Client: My target is an Fe-S metabolism associated domain-containing protein from Alphaproteobacteria, and my design is a 65-residue minibinder.

Target: MTDRPAISDLQEELIDDFALFDDWMDRYRYIIQMGDALPALSAEEMVDGNLLKGCQSQVWLLRGRSDEGRVQLRGTSDAAIVRGLVALMLRVYDDQPAQDILDHPPRFIAEIGLDEHLSPTRKNGLASMVSAIMDEARSAL

Starting design: MSEEEFEKKLSAKELDFFRYFLKYPSEFDDFRELVKAFNEIEPSFSRDELKDLLEDIIEFLLENQ

Predicted structure:
Amino acid sequence: MTDRPAISDLQEELIDDFALFDDWMDRYRYIIQMGDALPALSAEEMVDGNLLKGCQSQVWLLRGRSDEGRVQLRGTSDAAIVRGLVALMLRVYDDQPAQDILDHPPRFIAEIGLDEHLSPTRKNGLASMVSAIMDEARSAL
Amino acid sequence: MSEEEFEKKLSAKELDFFRYFLKYPSEFDDFRELVKAFNEIEPSFSRDELKDLLEDIIEFLLENQ
Repeated sequence: MTDRPAISDLQEELIDDFALFDDWMDRYRYIIQMGDALPALSAEEMVDGNLLKGCQSQVWLLRGRSDEGRVQLRGTSDAAIVRGLVALMLRVYDDQPAQDILDHPPRFIAEIGLDEHLSPTRKNGLASMVSAIMDEARSAL
Repeated sequence: MSEEEFEKKLSAKELDFFRYFLKYPSEFDDFRELVKAFNEIEPSFSRDELKDLLEDIIEFLLENQ
């Protein structure tokens, strides 16, 4: 457990990974590939109760916690770019201490340039994901 | 889906942007210039709308690889 990367390190890793690409088509391709690697959810998990509100695409986010206060996240989407955005958020925040999540907002979003390049529709979906993850972390304290 | 099926879902100005995108030099690393340039040609198609369509086009192209 002491070997789990810190949120700040995971964000730096994403920033460095995206910096290796020369153009945004390759970065979008990477985003979609990360989403394709997400574990599938069952039909019982893909229910309206797990849908994020405020997303134009359907985004399911399963939220749980360990007895020790770590937030446990799983999720998917029916849209490839948005599913990739889910994958980015989970890579940084899944299985992390709730207080660490609250202390480390997703600065990688701006550093990678997602806030400048994503359409308003996808940006709003991403903001909804961030809000839901922060809400879950607050509830786990 | 085929290119024909994707194109049938597009309005006339959306199809114009799709065709413009297909001619855009692949060595450009920043789609924001593409969006800005087309918005100057067709001001009624806002940059926000063009960004939404751009991402739909990217999804279409990359999922049909």

How does the design sit?

Consultant: All the structures and outcomes here are computed predictions, with no experimental check. The binder's fourth helix supplies most of the interface. Its D52, E55, D56 and E59 gather around target R122, reaching S119 and T121 on one side and A80 and I81 on the other. Binder F21, F31, I58 and L62 cover a hydrophobic patch around target M25 and Y28, while binder R32 forms a salt bridge with target E116. Each candidate is compared with the parent, meaning the best design so far.

Client: What do F28M, D30L and F31L do together?

Consultant: They are predicted to be very harmful, leaving no reliable pose. In the parent, loop residues F28 and D30 only graze the target, while F31 in helix 3 rests on target W24, M25 and Y28. Losing that ring may matter most, but the substitutions are not separated.

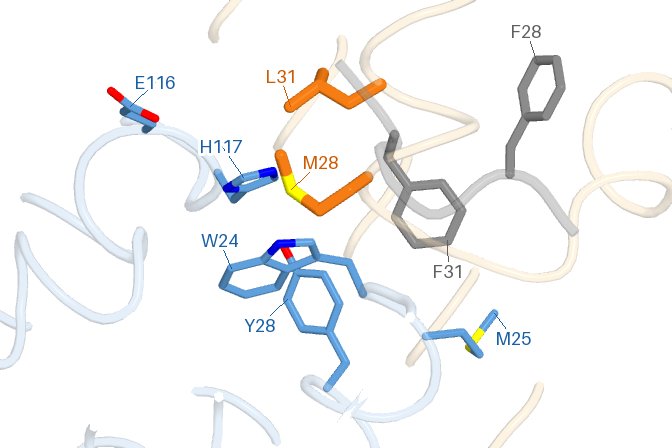
F31L and F28M overlaid on the parent's pose, with old side chains gray, new ones orange and target W24, M25 and Y28 blue. These views use one predicted model apiece and draw its polar contacts as dashes; the text follows the consensus of the predictions, so the two can differ.

Client: What about K51M, in helix 4?

Consultant: This candidate is predicted to bind better and becomes the parent. Methionine gives up lysine's hydrogen bond to the target's E116 backbone but stays against S119, so a nonpolar chain may suit this spot. Binder D29 also loses its backbone hydrogen bond with target W24.

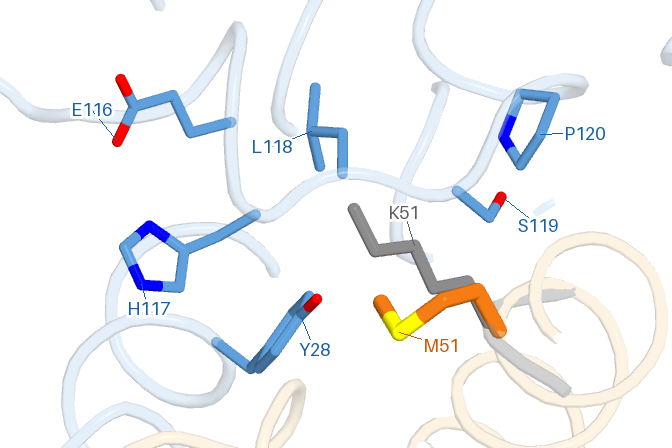
K51M beside target E116, H117 and S119.

Client: And L62W, farther along that helix?

Consultant: It is predicted to diminish binding. Tryptophan keeps target R29 and I32, reaches Q33 and hydrogen bonds to D36, but abandons leucine's contacts with M25 and Y28. Binder E63 also leaves target A80. Covering the hydrophobic patch seems worth more than the new contacts.

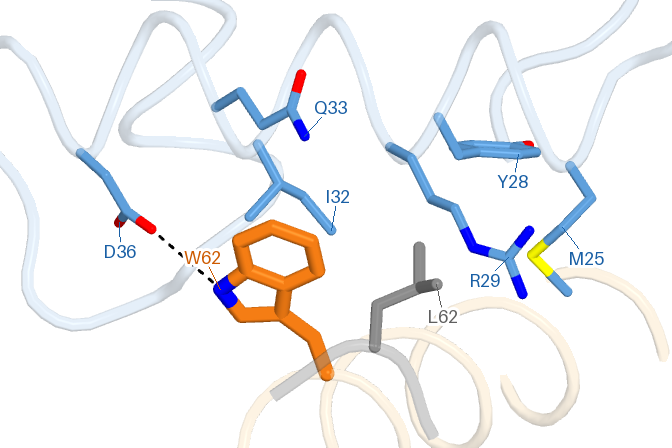
L62W among target M25, Y28, R29, I32, Q33 and D36.

Client: How does E55Y fare?

Consultant: It is predicted to bind far worse, with no dependable placement on the target. From the middle of helix 4, the glutamate hydrogen bonds to target Y28 and S119 and pairs with R122. A bulky ring may fit poorly in such an enclosed site.

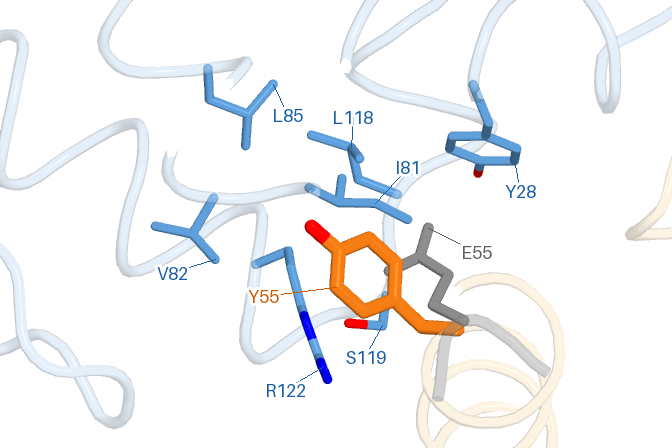
E55Y among target Y28, I81, L118, S119 and R122.

Client: What happens with D52E?

Consultant: The substitution is predicted to be harmful. The longer acid keeps the hydrogen bonds to target S119 and T121 and adds a salt bridge to R122, while binder L62 loses contact with target Y28. The local gains do not explain the result.

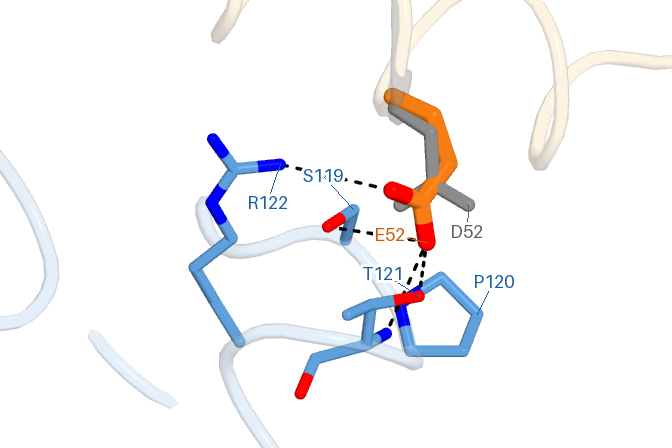
D52E beside target S119, P120, T121 and R122.

Client: And D29K, in the loop before helix 3?

Consultant: It is predicted to be harmless but no help, so the parent stays. Aspartate only brushes target D22 and W24, whereas lysine lies against D23 and restores the backbone hydrogen bond with W24. Those contacts apparently add little.

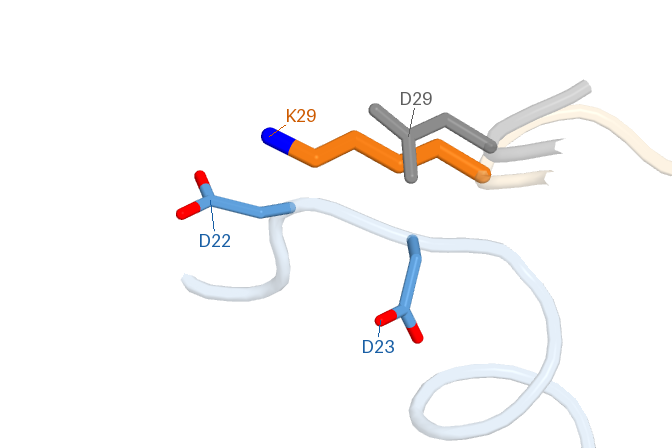
D29K near target D22 and D23.

Client: What about R32Q, D48T and E55L?

Consultant: Together they are predicted to diminish binding sharply. Glutamine trades the salt bridge with target E116 for a hydrogen bond to its backbone, and threonine still touches target P120. Leucine retains glutamate's packing without its polar bonds, and binder F21 leaves target M25. No single substitution can be blamed.

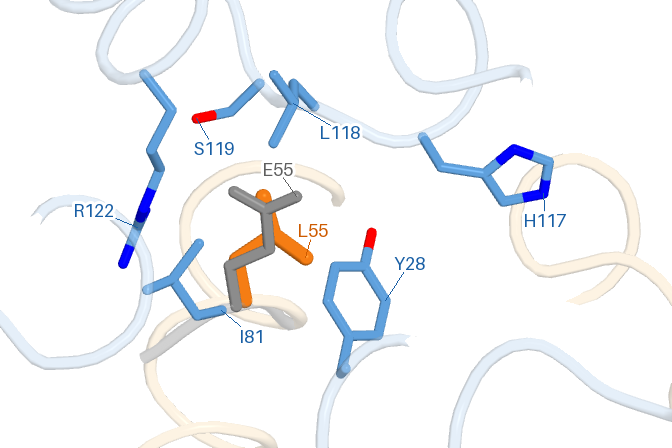
E55L among target Y28, I81, L118, S119 and R122.

Client: And E55F with E59R?

Consultant: This pair is predicted to bind far worse, and no trustworthy pose emerges. Both parent glutamates form salt bridges with target R122. Replacing them with a ring and a positive charge plausibly brings both crowding and repulsion.

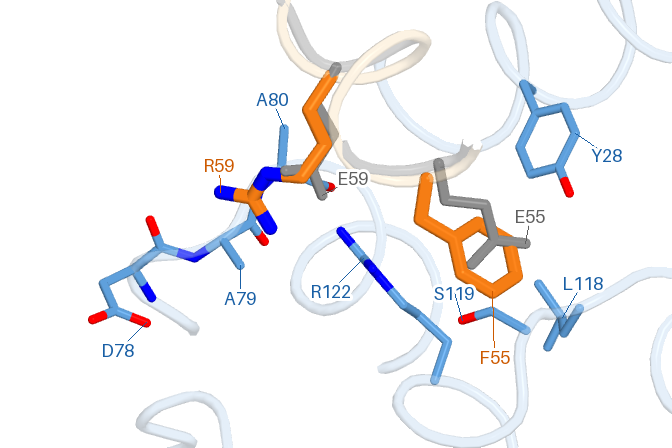
E55F and E59R overlaid on the parent's pose, near target Y28, A80, S119 and R122.

Client: How about E3R, P25Y and E55L?

Consultant: They are predicted to boost binding, and all carry forward into the new parent. Binder position 3, in helix 1, makes no lasting contact either way. Tyrosine in helix 2 reaches target M25, which proline does not, and binder D29 regains its backbone bond with target W24. Leucine again lies against target Y28, I81, L118, S119 and R122, so the polar bonds of binder E55 appear dispensable here.

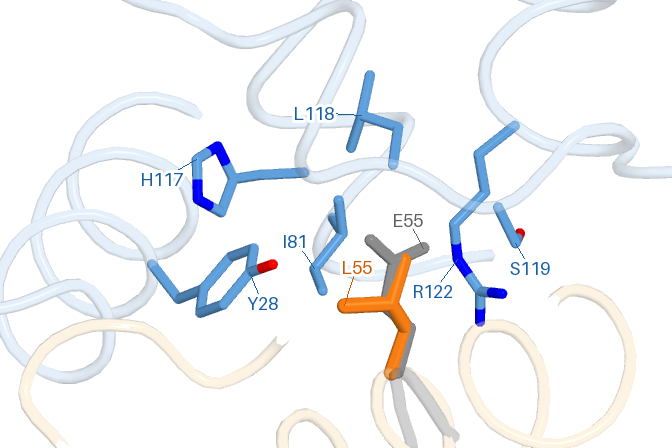
E55L with target Y28, I81, L118, S119 and R122.

Client: What do L55M and D56Y do?

Consultant: They are predicted to be harmful. Methionine touches the same residues as leucine, but tyrosine only skims target R122, where aspartate makes a salt bridge. Binder D52 loses its bridge to R122 too, and binder D30 and R32 lose hydrogen bonds to target H117. Weaker charge pairing is a likely cause.

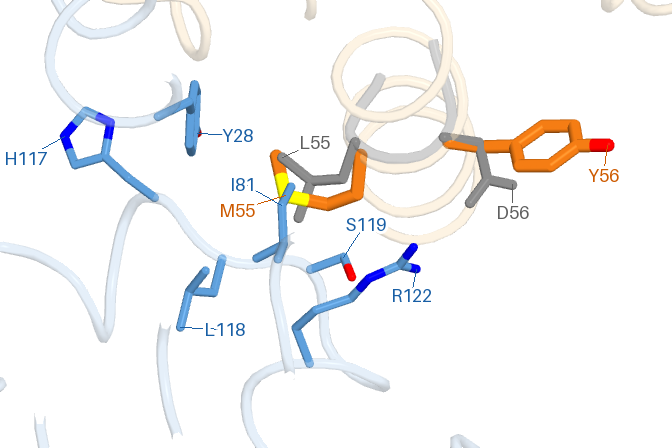
L55M and D56Y near target Y28, I81, S119 and R122.

Client: And D52E with Q65E?

Consultant: The combination is predicted to be helpful and becomes the parent. Binder E52 keeps aspartate's bonds, adding contact with target P120 and T121 and a hydrogen bond to the T121 backbone. At the binder's tail, E65 pairs with target R29, where glutamine has no stable partner. Since D52E alone is unfavorable in an earlier parent, the gain may come from E65 or the changed surroundings.

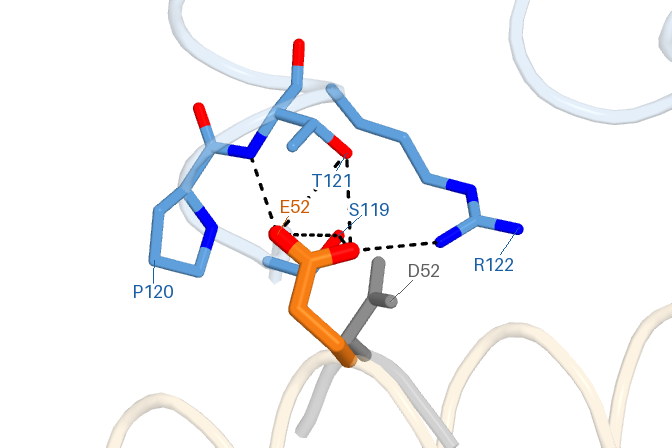
D52E with target S119, P120, T121 and R122.

Client: What about R32K and E52L?

Consultant: That candidate is predicted to bind much worse. Lysine preserves the salt bridge to target E116, though it loses H117. Leucine touches only target S119, giving up glutamate's hydrogen bonds and salt bridge, and binder D56 also separates from target R122. Losing this polar network is the likelier cause.

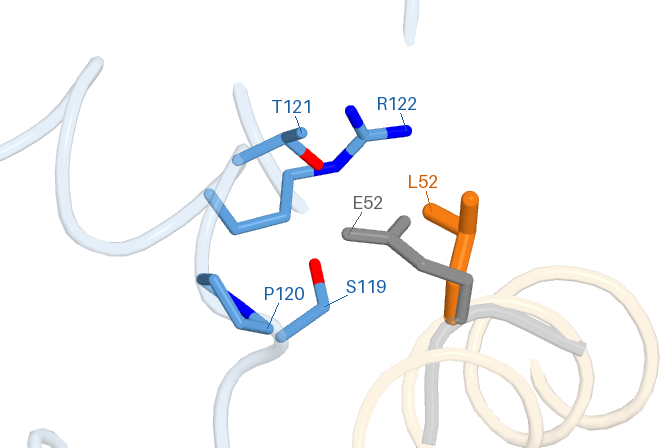
E52L beside target S119, P120, T121 and R122.

Client: And D16A with D29K?

Consultant: They are predicted to leave binding about the same, and neither is kept. Binder position 16, in helix 2, has no regular contact before or after. Lysine removes the like-charge pairing with target D23 and retains the backbone bond to W24, suggesting that charge matters little here.

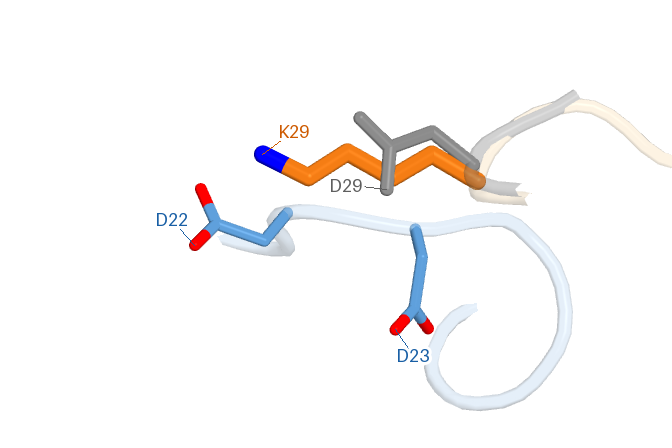
D29K beside target D22 and D23.

Client: How does L55F fare?

Consultant: Phenylalanine is predicted to diminish binding. It adds target I81, H117 and L118 to leucine's contacts, but binder D29 loses its hold on target D23 and W24. The ring may shift the binder, so that touching more locally costs contact elsewhere.

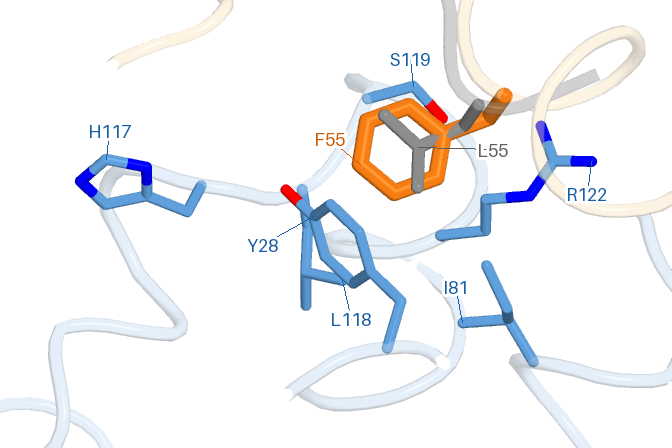
L55F among target Y28, I81, H117, L118, S119 and R122.

Client: And E59I?

Consultant: It is predicted to be very harmful. Glutamate hydrogen bonds to the backbone of target A80 and I81 and pairs with R122, while isoleucine merely touches I81. Binder L62 and E63 also lose target I32 and A80, respectively. An acid probably suits this spot because a target helix begins there, exposing backbone NH groups.

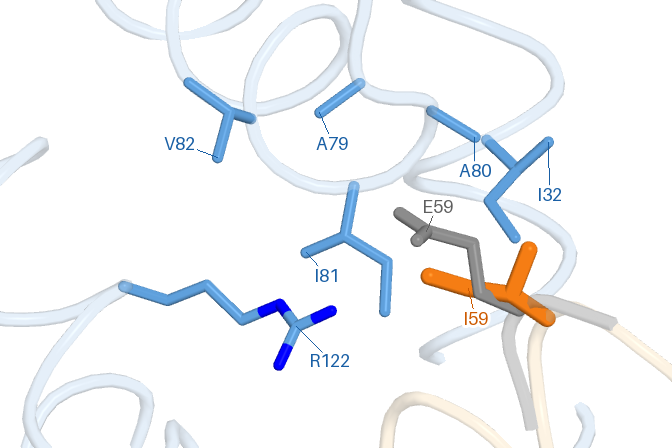
E59I near target A80, I81 and R122.

Client: What does Y25P do?

Consultant: Returning to proline is predicted to diminish binding greatly. The contact with target M25 disappears, as does binder D29's backbone bond with target W24. This isolates the tyrosine as a contributor, perhaps through both its packing and its effect on the following loop.

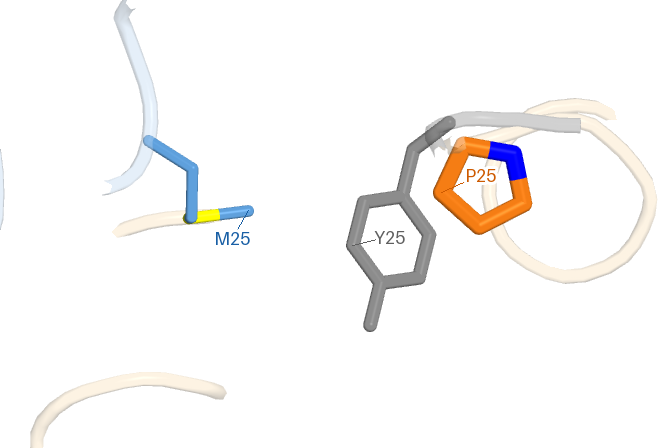
Y25P beside target M25.

Client: How about D30Y, M51N and E65V?

Consultant: This candidate is predicted to bind far worse, without a credible pose. In the parent, D30 grazes target H117, M51 lies against target H117 and S119, and E65 pairs with target R29. Losing the methionine packing or the salt bridge could matter, but the effects cannot be separated.

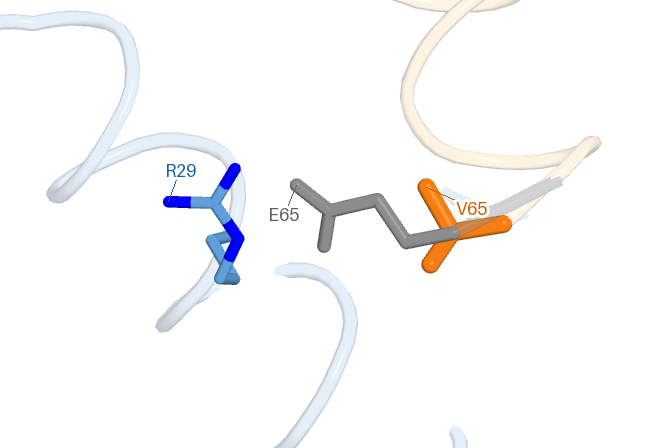
E65V near target R29.

Client: And E52Y with E59L?

Consultant: They are predicted to be very harmful, and the binder's placement becomes uncertain. Both substitutions remove acids that bond to target R122 and to target backbone, so the result fits the other candidates that take acids from these positions.

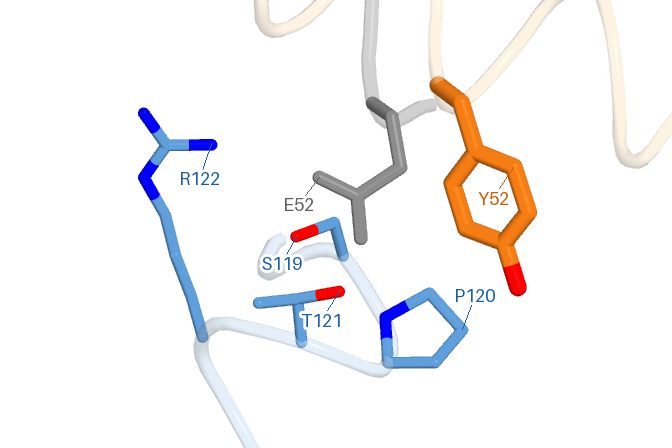
E52Y beside target S119, P120, T121 and R122.

Client: What about D30P?

Consultant: The candidate is predicted to bind worse. Proline settles against target H117, which aspartate only brushes, but binder R32 loses that contact and binder D29 loses its backbone bond with target W24. Proline's rigidity may distort the loop.

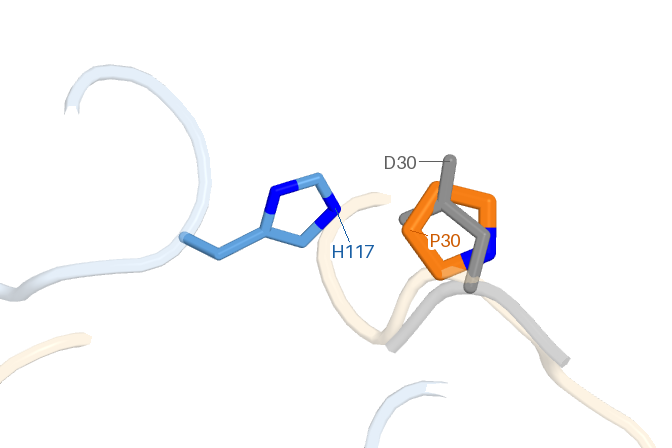
D30P beside target H117.

Client: Which design comes out best overall?

Consultant: The parent carrying E3R, P25Y, K51M, D52E, E55L and Q65E is predicted to bind far better than the start, with a confidently modelled interface.

Final design: MSREEFEKKLSAKELDFFRYFLKYYSEFDDFRELVKAFNEIEPSFSRDELMELLLDIIEFLLENE

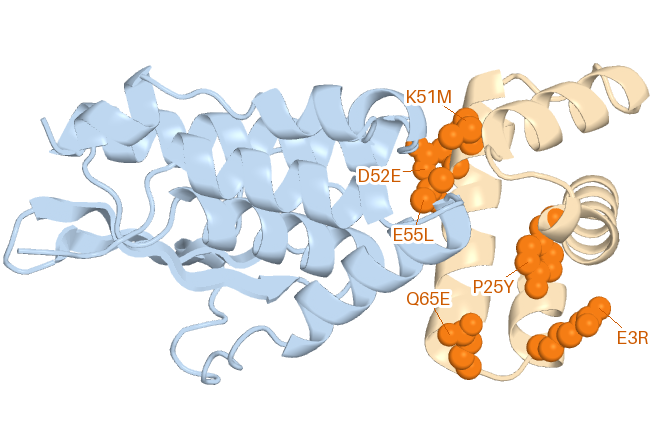
The final complex, with the target pale blue, the binder pale orange and side chains that differ from the start as orange spheres.

Client: So what does this target want from a binder?

Consultant: The predictions favor acids around target R122, next to hydrophobic cover for target M25 and Y28. The acids belong at binder positions 52, 56 and 59, with the clearest evidence for E59, which also bonds to target backbone. The cover comes from binder F21, Y25, F31, I58 and L62, with single substitutions supporting tyrosine over proline at 25 and leucine over tryptophan at 62.

Elsewhere on the binder, they favor methionine over lysine at 51 and accommodate leucine at 55. Salt bridges from binder R32 to target E116 and from binder E65 to target R29 may help, though neither is isolated, and charge at binder position 29 seems unimportant. The predictions argue against aromatic rings at binder position 55, proline at 25 or 30, and hydrophobic replacements for the acids at 52, 56 and 59.